The target is a Cupin 2 conserved barrel domain protein from Methylococcaceae.

Target sequence: MNNNCYLKYAGMFGLPLAMLTLGISTATAQTQGKFDRKLLLEQQIELPSNSVHAKTIKVTIPAGFKTPDHTHDGPGPRYVVKGKLKVIEGDKTGVYSAGDVFWESGDVMSVENVGKGTAELIIFELAQPKQPEKK

Starting nanobody, numbered sequentially along the chain: DVQLVESGGGLVQAGGSLGLSCAASGTISKRNTMGWYRQAPGKQREMVATSQYSGEANYADSAKGRFTISRDNAKNTVYLQMNSLKPEDTAVYYCNYFRMKSADDVSDYWGQGTQVTVSS

Co-folded model of the target and the binder:
């Protein structure tokens, strides 16, 4: 839902003091190559156990393709590398583009590539450890 | 395992129509997407249309408005009605059965392909 990305930090621009001009240049703040941090997602969760099976998965989705309804073994953030994806999880729907991060809880969901080219998504999962094998 | 049998390909003049069908047999799951992909000589295979088990359809831009996918779940068969065919639609058309039980349990099955040739 939130497209974040920009300029809520832009605080202030100088008013020209009249005319004359002392240059308070504000800037458009041309800081290319400067170290920068931006929070993309923050989520408080309870882990499924004090030990988790963490996975990172790359998914490639052709233009127009929609997955069947499915689940993931665990919740976690997902990062859109390229393309434009419509994500339905439960009764919530979101549309995300390259650079966006969204959370999935592990509920039944689907993903549709609503963009024109191939989309790529990185999935981070925090799953319960596998149960011991039993026969 | 799933086996797919395609039919309905052939030669048609530009502006004409063809219907494709694909029957799936074997172990069929309701968490599937069936669909059609095509591959022209020298090109990569591309998605044409897919249908969820529910019947919800998705189309590539090249197919929208001209092609209609439908399915009969009692027969495990998917159909592609292709109208207003163009020479650019000439390709081998492959049926796909895509099963996704979970994100870590994904498999596909492909048919042998049926040739569609659209002459100008």

All structures are models, and whether a mutation strengthens, weakens or maintains binding is computed rather than measured.

The first mutant changes the nanobody's Q to Y at position 52 (CDR2) and M to N at position 100 (CDR3), and is predicted to be deleterious. In the starting design, Q52 hydrogen-bonds to the backbone of target K66 and T67, while M100 packs against target T67, P68 and H70. The mutant cannot be placed reliably on the target, and either change could be responsible.

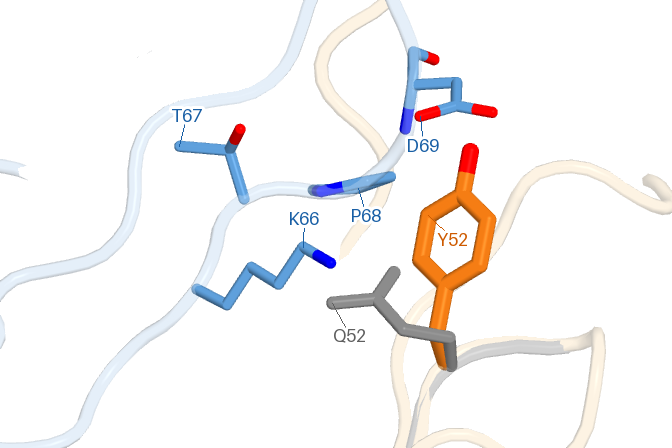
Q to Y at position 52, overlaid on the earlier pose, with the old side chain gray, the new one orange and target K66, T67, P68 and D69 blue. These views use one predicted model apiece and draw its polar contacts as dashes; the discussion ignores those that don't recur across predictions.

Changing N to Y at position 58 (CDR2) and M to L at position 100 is inferior to the incumbent by the score. N58 normally lies against target K66 and hydrogen-bonds to target E112. Leucine keeps position 100 hydrophobic but is shorter and branched, and the pair yields no dependable binding mode.

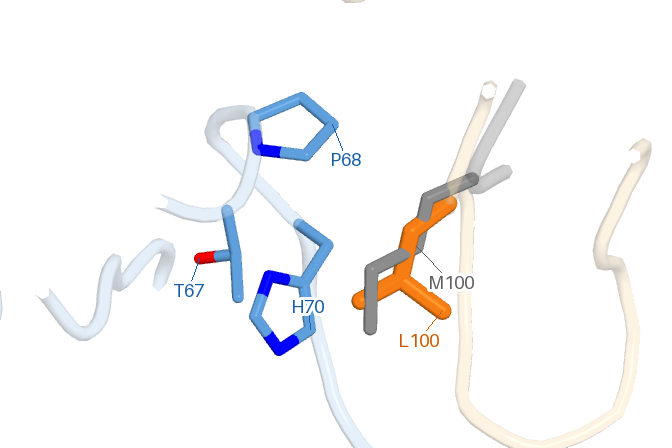
M to L at position 100, with target T67, P68 and H70.

F to Y at position 98 (CDR3) is predicted to be deleterious. F98 rests on target F65 and P68, whereas the mutant's placement is uncertain. Tyrosine adds only a hydroxyl, which suggests that this nonpolar patch accommodates the extra polarity or length poorly.

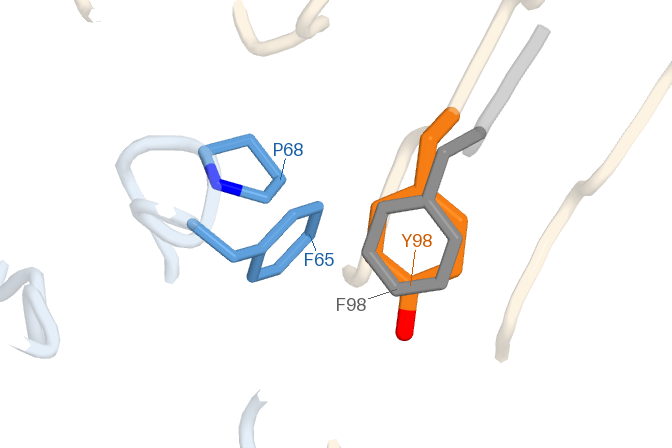
F to Y at position 98, with target F65 and P68.

T to V at position 33 (CDR1), together with D to E at position 108 (CDR3), is superior by the score, and both enter the incumbent. T33 only grazes target K66, T67 and P68. V33, with a methyl in place of the hydroxyl, packs against the proline ring, while binder N58 loses its packing on target K66. Position 108 has no persistent contact in either form, so valine is the likelier contributor, although it is not tested alone.

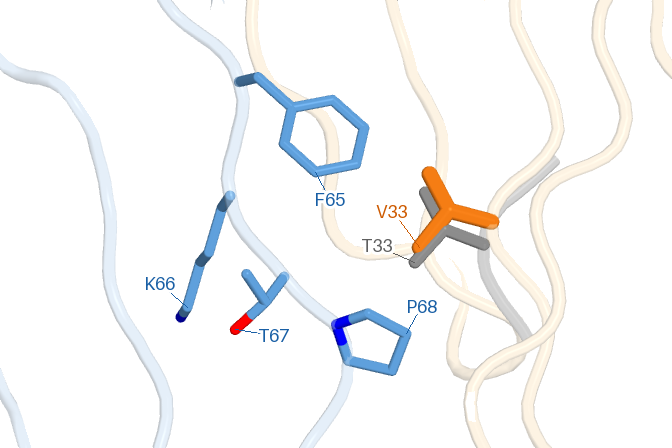
T to V at position 33, with target F65, K66, T67 and P68.

The next mutant, Q to M at position 52 with A to G at position 103 (CDR3), is predicted to be beneficial and becomes the incumbent. M52 exchanges glutamine's hydrogen bonding for packing on target K66 and P68. G103 gives up alanine's contact with target H72 but keeps the main-chain hydrogen bond to target T71. Binder D104 now packs on target D73 and bonds to its backbone, perhaps because glycine lets the loop settle differently. Binder E56 stops packing on target K66, and N58 loses its bond to target E112.

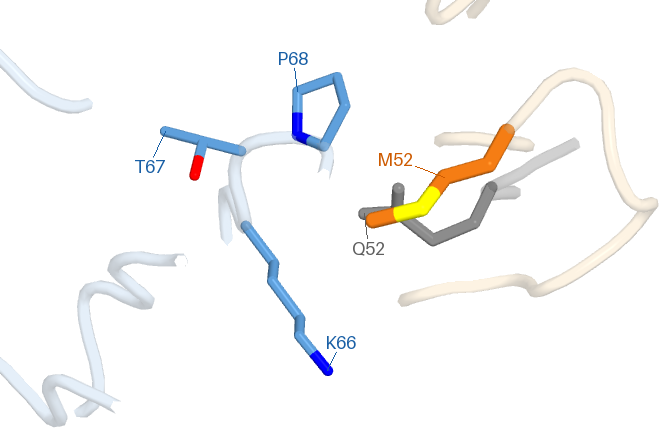
Q to M at position 52, with target K66, T67 and P68.

M to E at position 100 with D to R at position 104 (CDR3) is predicted to be strongly deleterious, leaving no credible pose. Glutamate brings charge to methionine's packing site. Arginine cannot reproduce the salt bridge from D104 to target K55, and the nearby acidic target residues D73 and E125 evidently do not rescue the pair.

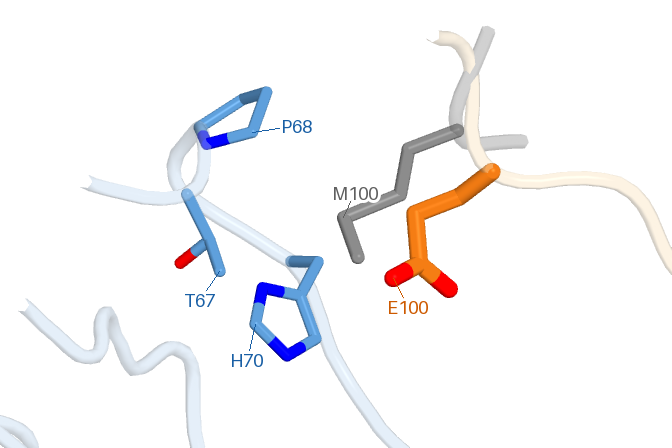
M to E at position 100, overlaid on the earlier pose, with target T67, P68 and H70.

Mutating N to D at position 58 and D to E at position 104 is far inferior by the score. No reliable complex emerges. N58 only brushes target G64, K66 and E112, but an acid there might be repelled by E112. E104 preserves charge, yet its extra length may misalign the contacts with target K55 and D73.

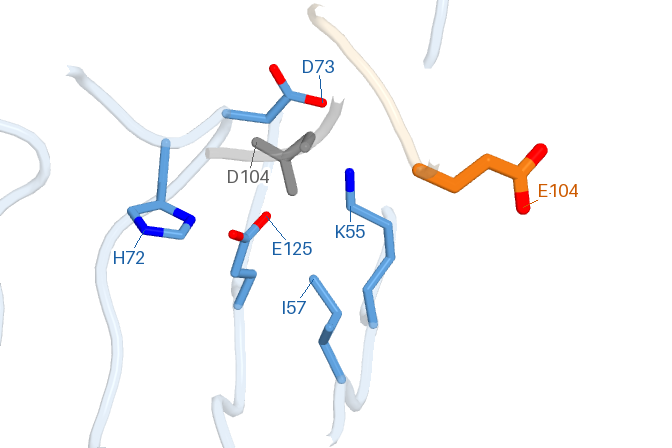
D to E at position 104, overlaid on the earlier pose, with target K55, I57, H72, D73 and E125.

E to Y at position 56 (CDR2) plus M to T at position 100 is predicted to be highly deleterious, and the binding mode is unresolved. Tyrosine cannot form the salt bridge that E56 makes with target K66. Threonine is probably too short to cover target T67, P68 and H70 as methionine does.

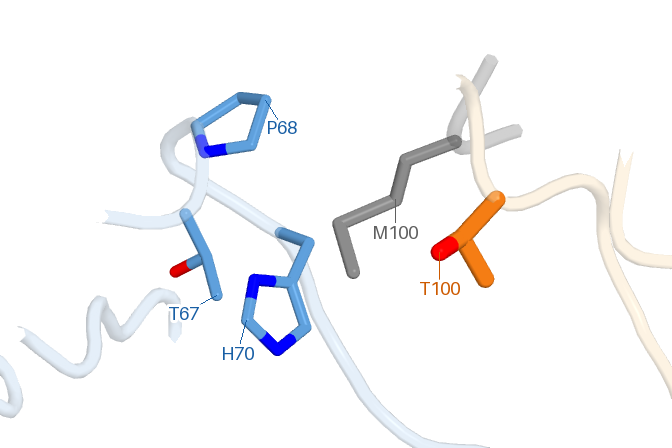
M to T at position 100, overlaid on the earlier pose, with target T67, P68 and H70.

Combining E to K at position 56 with F to Y at position 98 gives a mutant far inferior by the score. The model finds no convincing placement. Lysine would face a like charge in target K66, and Y98, replacing the ring that packs on target F65, was already unfavorable alone.

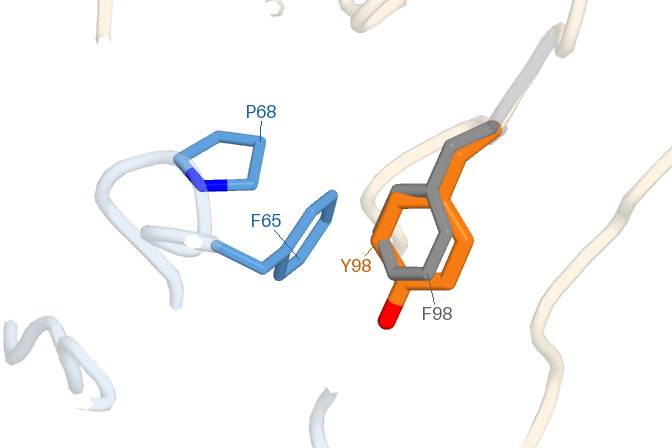
F to Y at position 98, overlaid on the earlier pose, with target F65 and P68.

R to K at position 31 (CDR1) with S to V at position 102 (CDR3) is predicted to be strongly deleterious. Both sites are peripheral: the faint contact of R31 with target D69 disappears, and position 102 shifts from grazing target H70 and T71 to grazing D73. However, binder G103 and D104 lose their hydrogen bonds to the backbone of target T71 and D73, and framework M47 stops packing on target F65. A branched valine may distort CDR3, though the lysine's role is not separated.

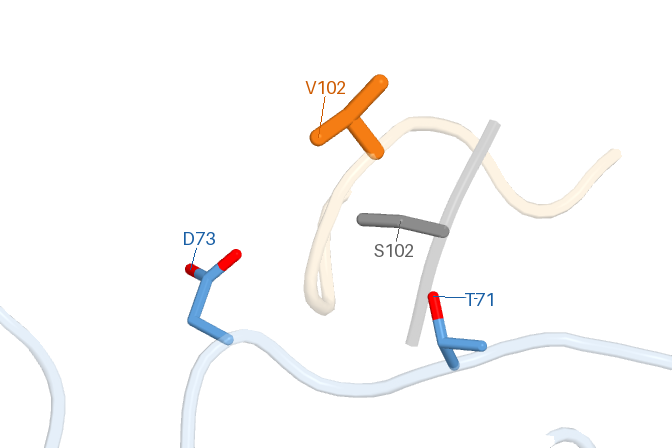
S to V at position 102, with target T71 and D73.

By the score, G to L at position 103 is inferior to the incumbent. Leucine reaches a largely hydrophobic patch formed by target I57, V59, H72 and I123, but the main-chain bond to target T71 passes from position 103 to binder K101. Binder D104 loses its packing and hydrogen bond with target D73, and M47 its packing on target F65. The new contacts apparently do not repay the rearrangement of the loop.

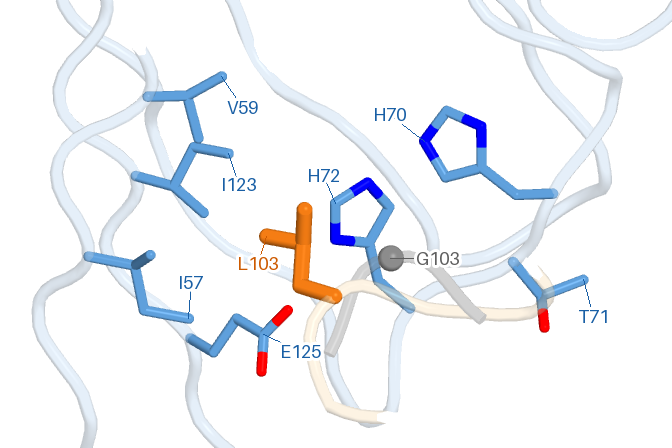
G to L at position 103, with target I57, V59, H70, T71, H72, I123 and E125.

A mutant with F to Q at position 98 and G to D at position 103 is predicted to be severely deleterious, and its pose is indeterminate. Glutamine removes the aromatic partner of target F65. Aspartate adds bulk where glycine bonds to target T71 and may bring its charge near target E125.

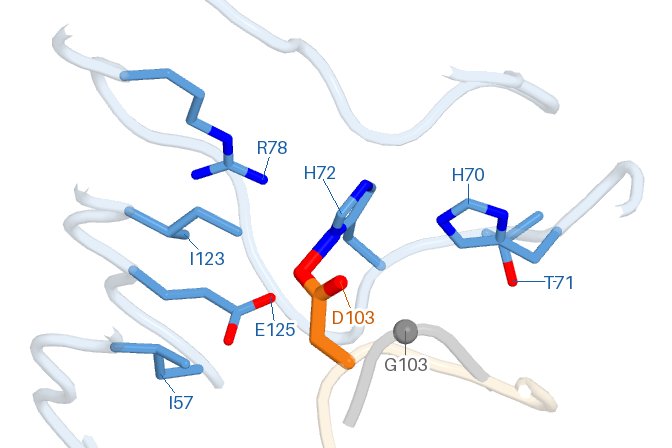
G to D at position 103, with target I57, H70, T71, H72, R78, I123 and E125.

N to Y at position 58, alone, is predicted to be neutral and is not retained. Tyrosine turns a marginal contact into packing on target K66, but binder E56 loses its salt bridge to that lysine, so the effects plausibly cancel. This casts suspicion on L100 in the second mutant, although the background differed.

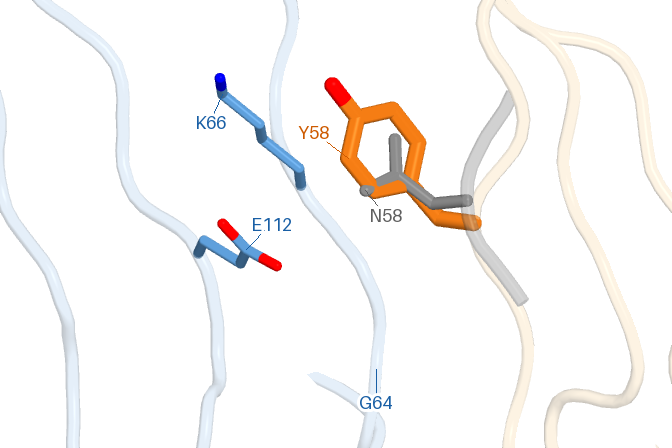
N to Y at position 58, with target G64, K66 and E112.

R to L at position 99 (CDR3) is superior by the score and joins the incumbent. Neither side chain contacts the target consistently, and the only change noted is that binder N58 regains packing on target K66. The contacts do not readily explain the gain, which may be an indirect effect of loop shape or charge.

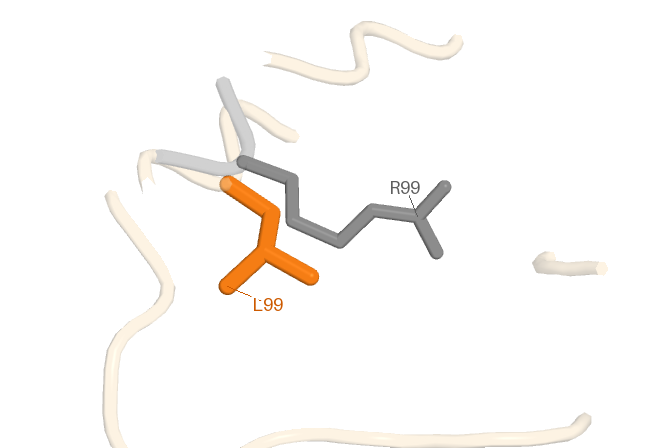
R to L at position 99, with no target residue near enough to be drawn.

N to E at position 58 is predicted to be strongly deleterious. N58 packs on target K66, whereas the mutant has no trustworthy pose. Although glutamate could in principle pair with that lysine, target E112 and binder E56 are also in the vicinity. Repulsion would fit both this result and the D58 double mutant, as well as the tolerance of uncharged tyrosine.

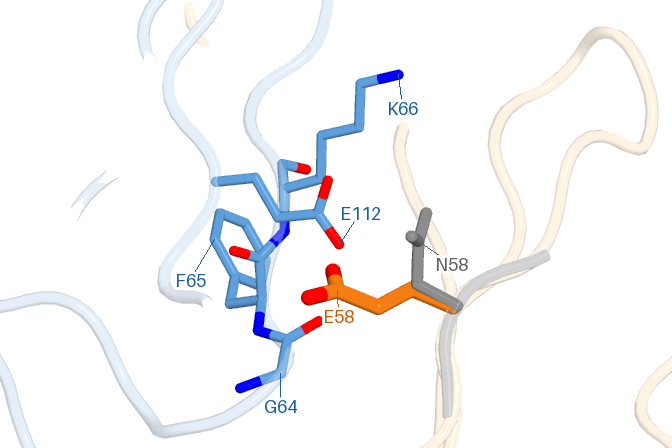
N to E at position 58, overlaid on the earlier pose, with target G64, F65, K66 and E112.

Reverting M to Q at position 52 and G to A at position 103 is inferior by the score. Q52 again bonds to the backbone of target K66 and T67, and A103 again touches target H72. Binder E56 and F98 regain packing on target K66 and P68, respectively. However, M52's packing is gone, binder M100 leaves target T67, and D104 loses its packing and hydrogen bond with target D73. This supports M52 and G103 as a pair without separating them.

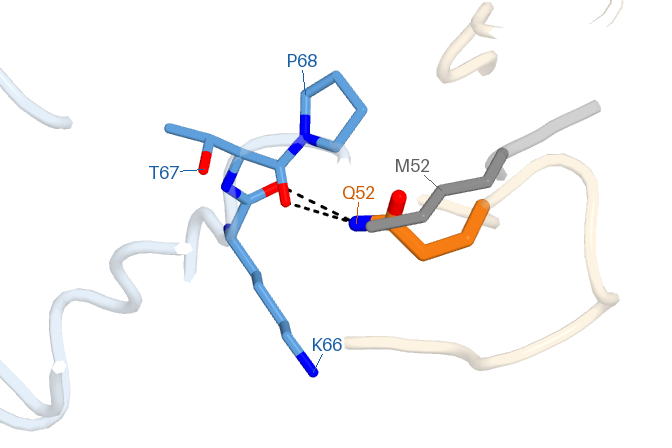
M to Q at position 52, with target K66, T67 and P68.

V to L at position 33 with M to N at position 100 is predicted to be highly deleterious, and the nanobody cannot be positioned with confidence. V33 and M100 both pack on target P68. Leucine may crowd the proline, while the short, polar asparagine probably covers it poorly.

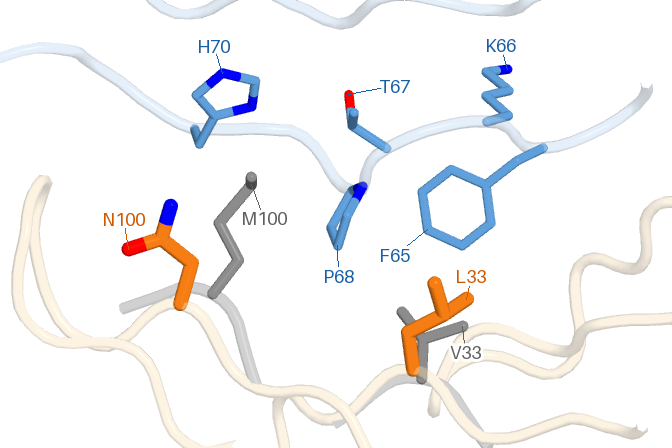
V to L at position 33 and M to N at position 100, overlaid on the earlier pose, with target F65, K66, T67, P68 and H70.

F to V at position 98 with G to Q at position 103 is far inferior by the score, with no well-defined complex. Valine may fall short of target F65, which F98 contacts. Glutamine, like other large residues at position 103, may disturb the main-chain pairing with target T71.

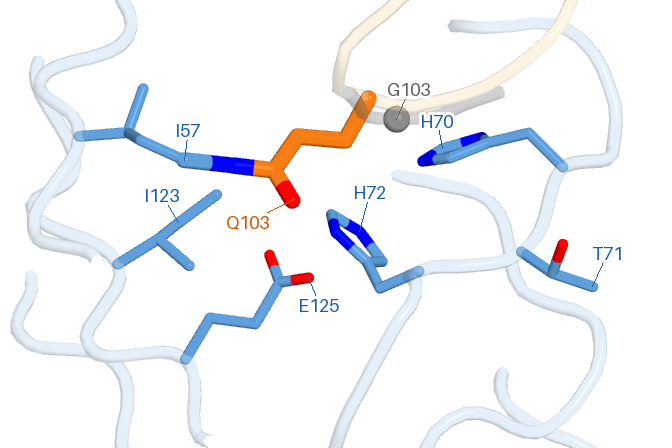
G to Q at position 103, with target I57, H70, T71, H72, I123 and E125.

The best design carries V33, M52, L99, G103 and E108. It is far superior to the starting nanobody by the score, and its interface is predicted with moderate confidence.

Final sequence: DVQLVESGGGLVQAGGSLGLSCAASGTISKRNVMGWYRQAPGKQREMVATSMYSGEANYADSAKGRFTISRDNAKNTVYLQMNSLKPEDTAVYYCNYFLMKSGDDVSEYWGQGTQVTVSS

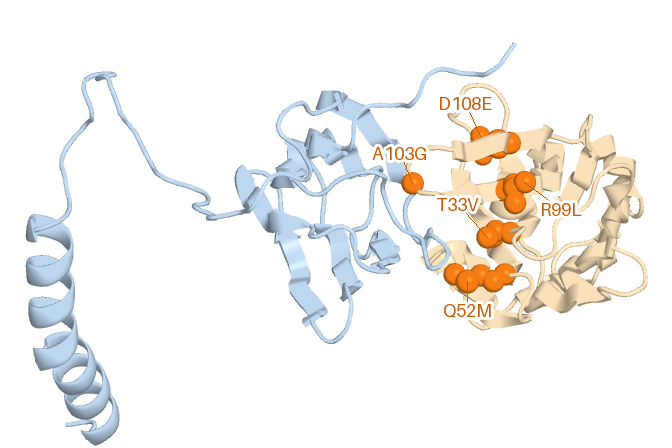
The final complex, with the target pale blue, the nanobody pale orange and side chains that differ from the start as orange spheres.

The predictions favor a binder that covers the target loop from P62 to D73 with closely fitted, mostly nonpolar side chains. Binder V33, M52 and M100 converge on target P68, with M52 extending to K66 and M100 to T67 and H70. Binder F98, M47 and T50 meet target F65, and Y37 lies on target P62. Every mutant replacing F98 or M100 is predicted to be deleterious, although M100 is never changed alone.

Acidic binder residues pair with the target's lysines in the model: E56 with K66, D61 with K116 and D104 with K55. The predictions favor keeping these, along with an uncharged residue at binder position 58 and a leucine at position 99 whose benefit remains unexplained. At position 103 they favor a minimal side chain, glycine in the best design, which allows the bond to target T71 while D104 reaches target D73. They disfavor a hydroxyl on the ring at position 98, an acid at position 58, and bulk around positions 102 and 103 that buys packing at the expense of backbone hydrogen bonds.